# Designing a minibinder for phosphotransferase system enzyme II

The target was phosphotransferase system enzyme II, or possibly one domain of it.

Target sequence: MKWISTITQVGKKAVDNKDGMVILFGEGANKDLEDVSVIQKFSAETPVSDFVFKRGDTLTVDGQTYVANYVGPMVESNMKALGHATLFFNRPVPKAPLANAVYFDPDVSQPLPTFKVDDDIVYEHI

Starting minibinder: GEEDEKIVEVLKRVFKKLRKFGERFEDLDEEEREDVQEGFSLLIVAIELLIKRLEDDDDEENEEIIEELIELHDEILEFLEEFLEEFEEESQ

This is the structural model for those sequences.
Amino acid sequence: MKWISTITQVGKKAVDNKDGMVILFGEGANKDLEDVSVIQKFSAETPVSDFVFKRGDTLTVDGQTYVANYVGPMVESNMKALGHATLFFNRPVPKAPLANAVYFDPDVSQPLPTFKVDDDIVYEHI
Amino acid sequence: GEEDEKIVEVLKRVFKKLRKFGERFEDLDEEEREDVQEGFSLLIVAIELLIKRLEDDDDEENEEIIEELIELHDEILEFLEEFLEEFEEESQ
Repeated sequence: MKWISTITQVGKKAVDNKDGMVILFGEGANKDLEDVSVIQKFSAETPVSDFVFKRGDTLTVDGQTYVANYVGPMVESNMKALGHATLFFNRPVPKAPLANAVYFDPDVSQPLPTFKVDDDIVYEHI
Repeated sequence: GEEDEKIVEVLKRVFKKLRKFGERFEDLDEEEREDVQEGFSLLIVAIELLIKRLEDDDDEENEEIIEELIELHDEILEFLEEFLEEFEEESQ
């Protein structure tokens, strides 16, 4: 199953090129959240109300596919309600992971993701 | 540090005030409910950014503060989820 969102805004502080931490919100986030977030809008053909994302599922952006090592227990509900999750790329899963976060498999050969307005984010549950 | 502990206490006070306001869900209009949801979203993000900075410092003294912040983050997320469920039911 796939869910496709389009990036509609990228906050000036949204992407830390060194840390691989990216905060996602849906449209309608206030101005302060927009400044630190990537804003996404799910396609009506893949409504977010059905969203499922588990360990081993994938996120594809800018032609790169990232595999989830850990998916926090509140990611699905926050994505459905707010379009929100916090993404960590290229980091090991900590002892106390955040409940709203996805930690993707660190692969030193894979670049950190680039987020651009009008690009798609593809979520796939296998 | 002492400054980080003061920040944690401020975040806890802000959460307590916002929760107390949000617990009266039935008394809030739609704009106030959205403001409460946005307030919780801002707290969650602020805490995440603070945790990240403290982890990047790689200072053993930060471990207790980070644990407190993670616990607070969990509490805020639990309340936010309950709050959003009430909002969804009322909007039907």

All structures and binding outcomes here are computed predictions rather than measurements.

## 1. K52R, H73V, L77I, L80M

This four-swap mutant was far inferior to the starting design by the score. Originally, the binder's Lys52, on helix 2, formed a salt bridge with the target's Asp19. On helix 3, His73 rested on the target's Leu98, and Leu77 on its Met74, Ala99 and Asn100. The mutant could not be placed reliably, so no single swap can be blamed.

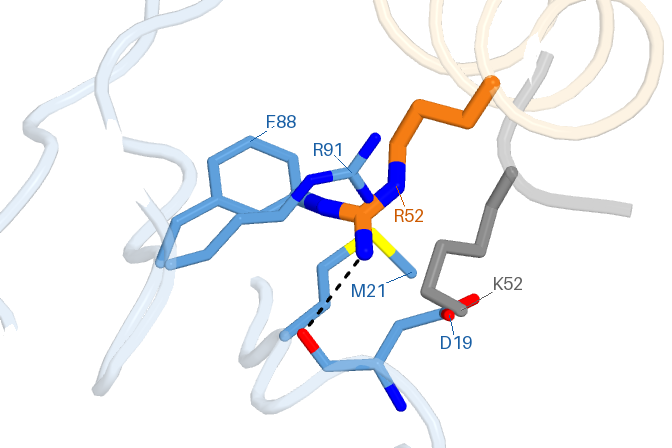
K52R near the target's Asp19, Met21, Phe88 and Arg91, with the old side chain gray, the new one orange and target residues blue. Here and below, any dashes link polar atoms that lie close in one sampled model; only those that persist from model to model count as bonds in the text.

## 2. S41D, L42A, E48L, K52R

The predicted effect of these swaps was strongly negative. The binder's Glu48 had hydrogen-bonded to the target's Thr86 and Asn100, which leucine cannot do. Ala42 hardly reached the target's Leu33, and Asp41 set a charge against its greasy Phe25 and Leu33. Any of these could have hurt, whereas Arg52 kept lysine's salt bridge.

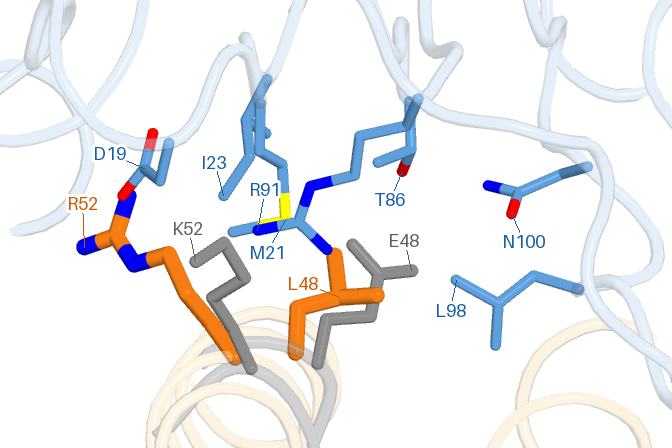
E48L and K52R with the target's Asp19, Thr86, Leu98 and Asn100.

## 3. E38N, L49A, D56G, L80Y

By the score, this mutant was also far inferior, and it had no dependable bound structure. The binder's Glu38 had lain against the target's Asn30, while Leu49 and Leu80 only grazed the target. Glycine removed a like-charge pairing with the target's Asp19, but it tends to destabilize helices, one possible cost.

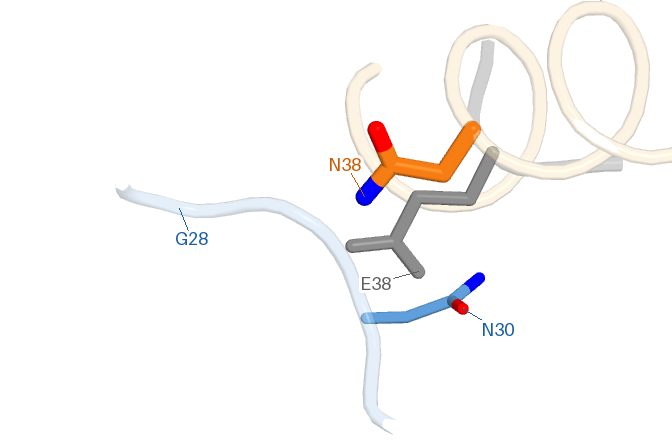
E38N near the target's Gly28 and Asn30.

## 4. Q37K, E38D

Together, these helix 2 swaps had a neutral predicted effect. Lys37 still leaned on the target's Leu82 and the shorter Asp38 still reached its Asn30, suggesting some latitude at both positions.

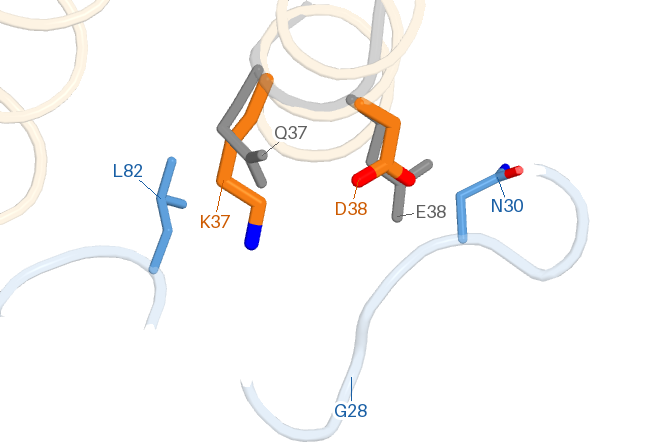
E38D and Q37K beside the target's Asn30 and Leu82.

## 5. S41L, I44T, L49F, L77Q

This mutant was roughly level with the starting design by the score. Phe49 reached the target's hydrophobic Met21, Ile23 and Val36, and Leu41 added contact with its Leu82. Gln77 hydrogen-bonded to the target's Asn78 but left its Met74, while Thr44 stayed peripheral. Gains and losses may have cancelled, and none of the swaps was kept.

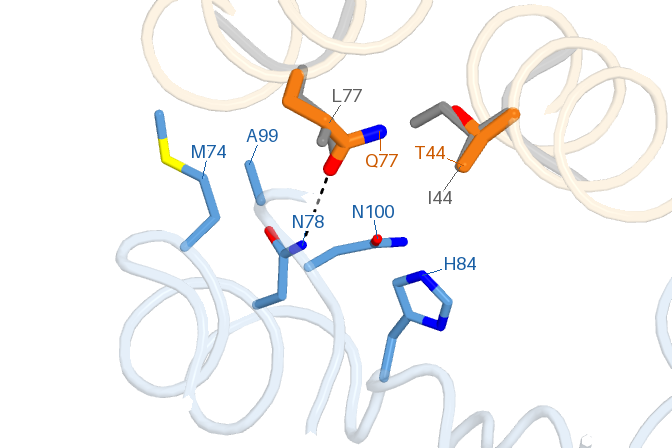
L77Q and I44T near the target's Met74, Asn78, His84 and Asn100.

## 6. L42I, D56N

The predicted effect of this pair was positive, making it the best design so far. The binder's Asp56 had sat close to the target's Asp19, two negative charges together. Neutral Asn56 hydrogen-bonded to that residue instead. Ile42 kept leucine's contact with the target's Leu33 but no longer touched its Asp32. Relief of repulsion is a plausible explanation, although neither swap was tested alone.

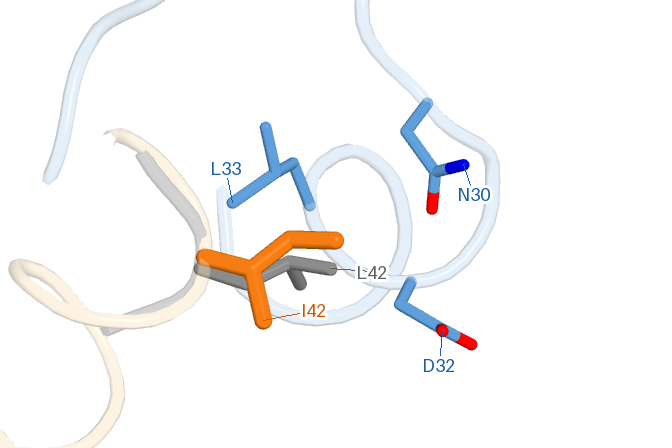
L42I beside the target's Asn30, Asp32 and Leu33.

## 7. L49F, K52V, I70V, D74T

This mutant was superior by the score, and all four swaps were carried forward. Where Leu49 had touched the target's Val36, the larger Phe49 also covered its Met21 and Ile23. Val52 gave up the salt bridge to the target's Asp19 but met its Phe88. Val70 stayed on the target's Ala96, and Thr74 remained marginal.

Elsewhere, the binder's Asn56 gained a hydrogen bond to the target's Arg91, and Glu67 a salt bridge to its Lys95. Fuller hydrophobic coverage may have helped, but L49F had also appeared in the neutral mutant 5, so the credit belongs to the group.

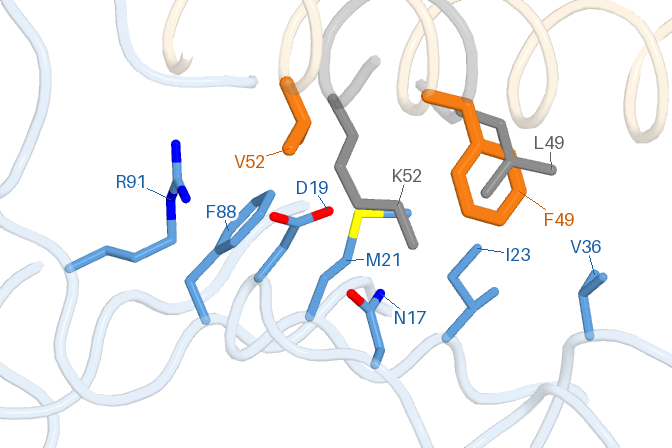
K52V and L49F with the target's Asp19, Met21, Ile23, Val36 and Phe88.

## 8. E38D, S41A

Shortening these two side chains left the score essentially unchanged from the best design so far. Asp38 preserved the hydrogen bond to the target's Asn30, and Ala41 sat on its Phe25 as serine had. The serine hydroxyl appeared dispensable.

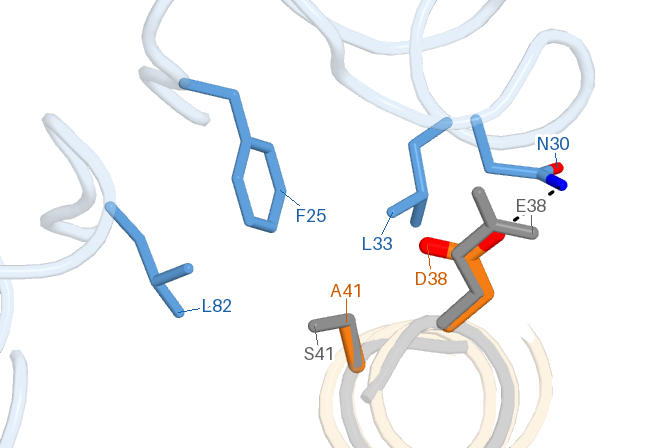
S41A and E38D near the target's Phe25, Asn30 and Leu33.

## 9. F49M, H73K

These two swaps had a large negative predicted effect, and no trustworthy binding arrangement emerged. They replaced the binder's rings on the target's Met21, Ile23 and Val36 (Phe49) and on its Leu98 (His73). Flexible methionine may fill the first patch less well, and charged lysine may suit the second poorly, but both ideas are conjecture.

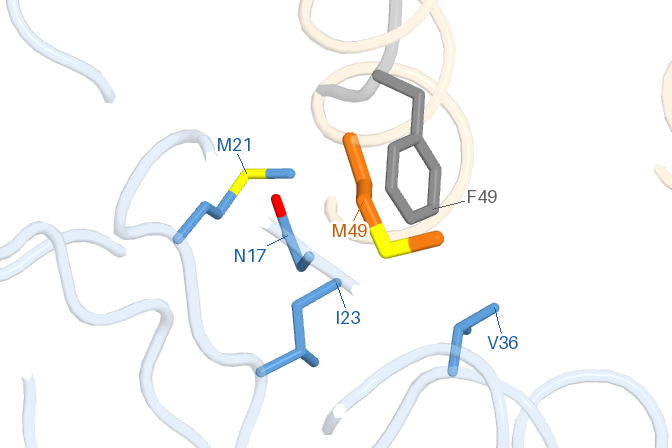
F49M beside the target's Met21, Ile23 and Val36.

## 10. I42S, L77F

The score rated this mutant inferior. Small, polar Ser42 only brushed the target's Leu33, where isoleucine had packed. Phe77 kept leucine's contacts and added the target's Asn78 and His84, showing that more contact need not mean a better design. The salt bridge from the binder's Glu67 to the target's Lys95 also disappeared.

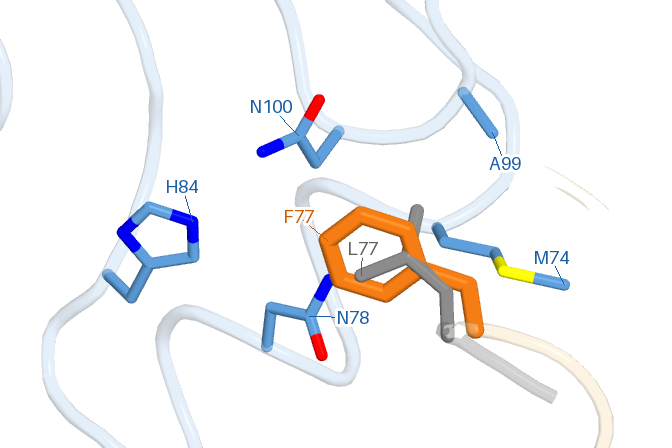
L77F among the target's Met74, Asn78, His84 and Asn100.

## 11. V45M, L77M

Introducing two methionines had a negative predicted effect. The binder's Val45 had nestled against the target's Ile23, Phe25 and Leu33, whereas Met45 traded Phe25 for Val36. Met77 kept the same partners as leucine. A compact side chain may fit position 45 better, though the pair cannot be separated.

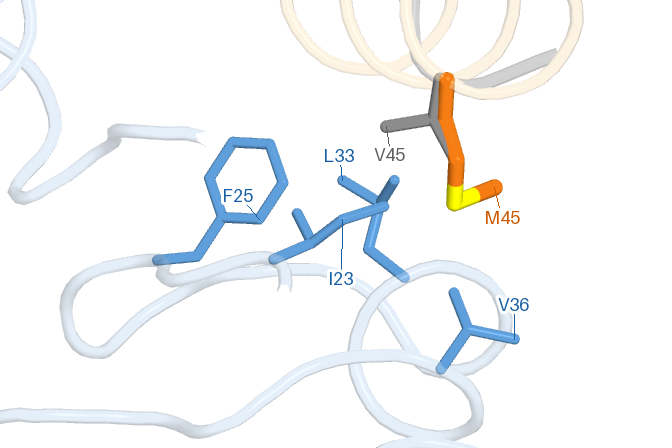
V45M against the target's Ile23, Phe25, Leu33 and Val36.

## 12. R13E, E38D

The score barely moved with this pair. Position 13, on the binder's helix 1, had no lasting target contact with either charge, and Asp38 again bonded to the target's Asn30. The binder's Glu67 lost its bridge to the target's Lys95 here too, so that loss alone is a poor explanation for other setbacks.

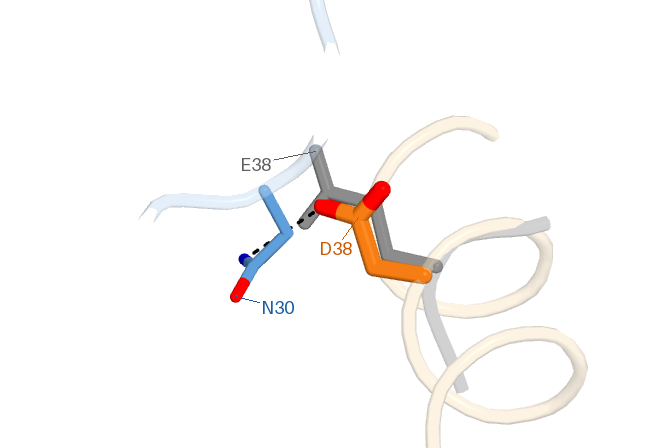
E38D next to the target's Asn30.

## 13. E38N, I42D, E48N, L77Y

This combination was far inferior by the score. Asp42 abandoned the target's Leu33 and placed a negative charge near its Asp32. Asn48 kept the hydrogen bond to the target's Thr86 but lost its Asn100 and Leu98, and Asn38 stopped hydrogen-bonding to its Asn30. Tyr77 made new hydrogen bonds to the target's His84 and Asn100, which apparently could not offset the damage along helix 2.

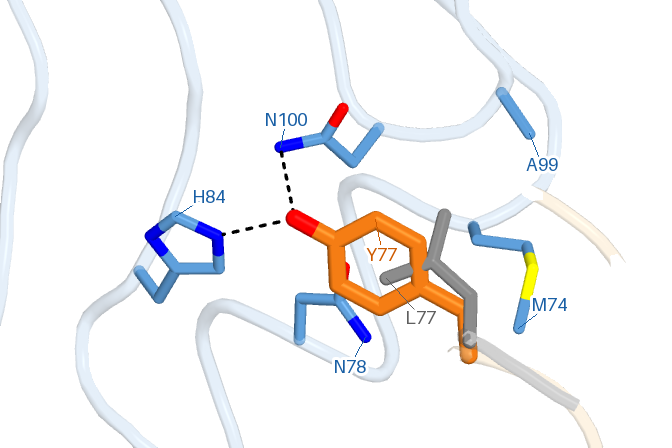
L77Y near the target's Met74, Asn78, His84 and Asn100.

## 14. V70E, L77F, L80E, E81Y

For these helix 3 swaps, the predicted effect was negative. Glu70 largely lost valine's contact with the target's Ala96, and Tyr81 dropped glutamate's hydrogen bond to its Ser77. Phe77 added the target's Ala99, and Glu80 remained peripheral. The binder's Glu78 and Leu84 also let go of the target's Met74 and Leu82, respectively, suggesting a less snug helix.

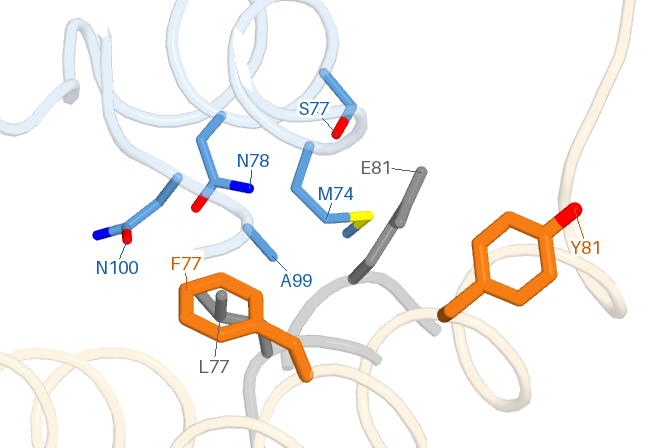
L77F and E81Y with the target's Met74, Ser77, Ala99 and Asn100.

## 15. I44V, H73N

This mutant was comparable to the best design so far by the score. Position 44 only skimmed the target before and after. Asn73 withdrew from most of histidine's contact with the target's Leu98, so the ring seemed unnecessary. The contacts do not explain why the mutants carrying valine or lysine there fared so much worse.

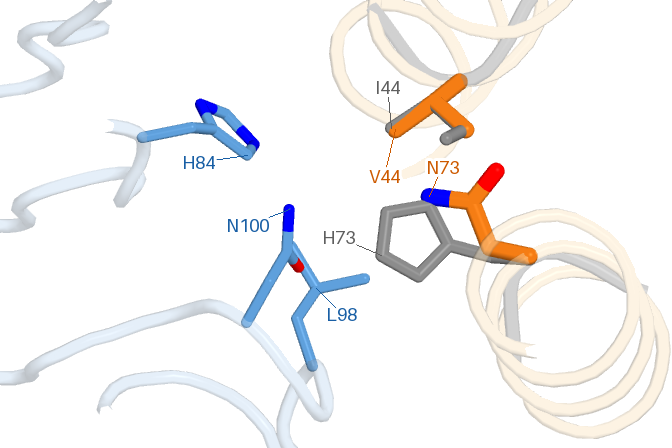
H73N and I44V near the target's His84, Leu98 and Asn100.

## 16. S41N, E55M

The predicted effect of these swaps was negligible. Asn41 stayed on the target's Phe25, while Met55 exchanged a salt bridge with its Arg91 for contact with its Pro94. That bridge appeared replaceable.

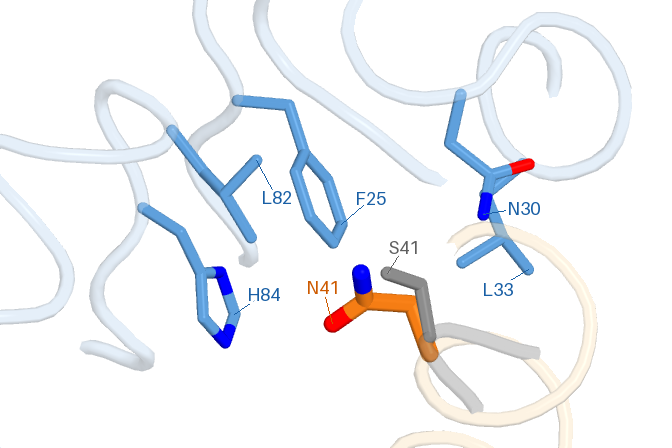
S41N beside the target's Phe25, Asn30 and Leu33.

## 17. E38Y, V45T, V52T, E78D

By the score, this mutant was inferior. Threonine resembles valine in shape but has a hydroxyl in place of a methyl. Thr45 made only faint contact with the target's Ile23, Phe25 and Leu33, and Thr52 lost its Phe88. Asp78 scarcely reached the target's Met74, while Tyr38 moved its hydrogen bond from the target's Asn30 to Asp32. Weaker hydrophobic packing is a likely cause.

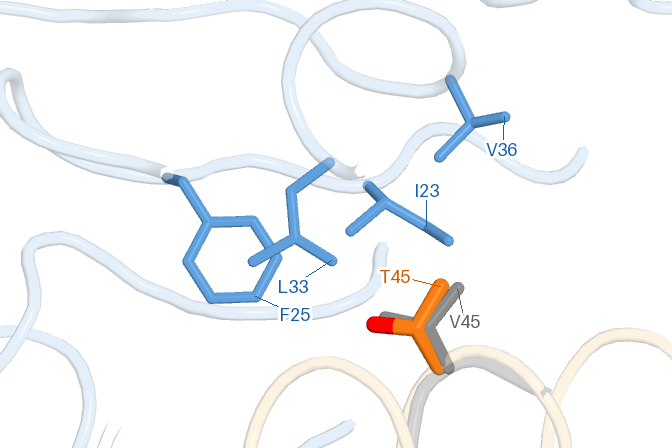
V45T against the target's Ile23, Phe25, Leu33 and Val36.

## What the predictions favor

The best design overall was mutant 7, which carried L42I, L49F, K52V, D56N, I70V and D74T. It was superior to the start by the score, with a confidently predicted interface.

Final sequence: GEEDEKIVEVLKRVFKKLRKFGERFEDLDEEEREDVQEGFSILIVAIEFLIVRLENDDDEENEEIIEELVELHTEILEFLEEFLEEFEEESQ

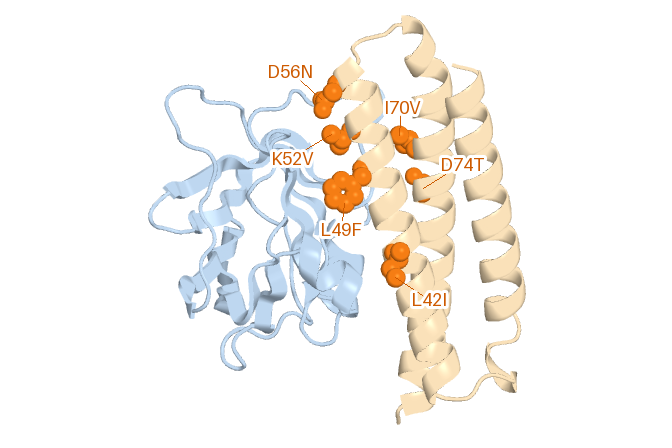
The whole final complex, with the target pale blue, the binder pale orange and side chains that differ from the start as orange spheres.

Most evidence came from combined swaps, so these preferences are inferences. The predictions favor a hydrophobic stripe on the binder's helix 2: Ile42 on the target's Leu33, Val45 on its Ile23, Phe25 and Leu33, Phe49 on its Met21, Ile23 and Val36, and Val52 on its Phe88. Beside that stripe, they favor Glu48 bonding to the target's Thr86 and Asn100, and neutral Asn56 bonding to its Asp19 and Arg91.

On helix 3, they favor a modest hydrophobic residue at 70 against the target's Ala96, Leu77 against its Met74 and Asn100, and Glu81 reaching its Ser77. Binder positions 13, 37, 41, 44 and 55 tolerated change, and 38 accepted either acidic residue.

The predictions argue against small or polar residues at 42, methionine or threonine at 45, replacing Glu48, aromatic rings at 77, and negative charges at 42 or 56, next to the target's Asp32 and Asp19.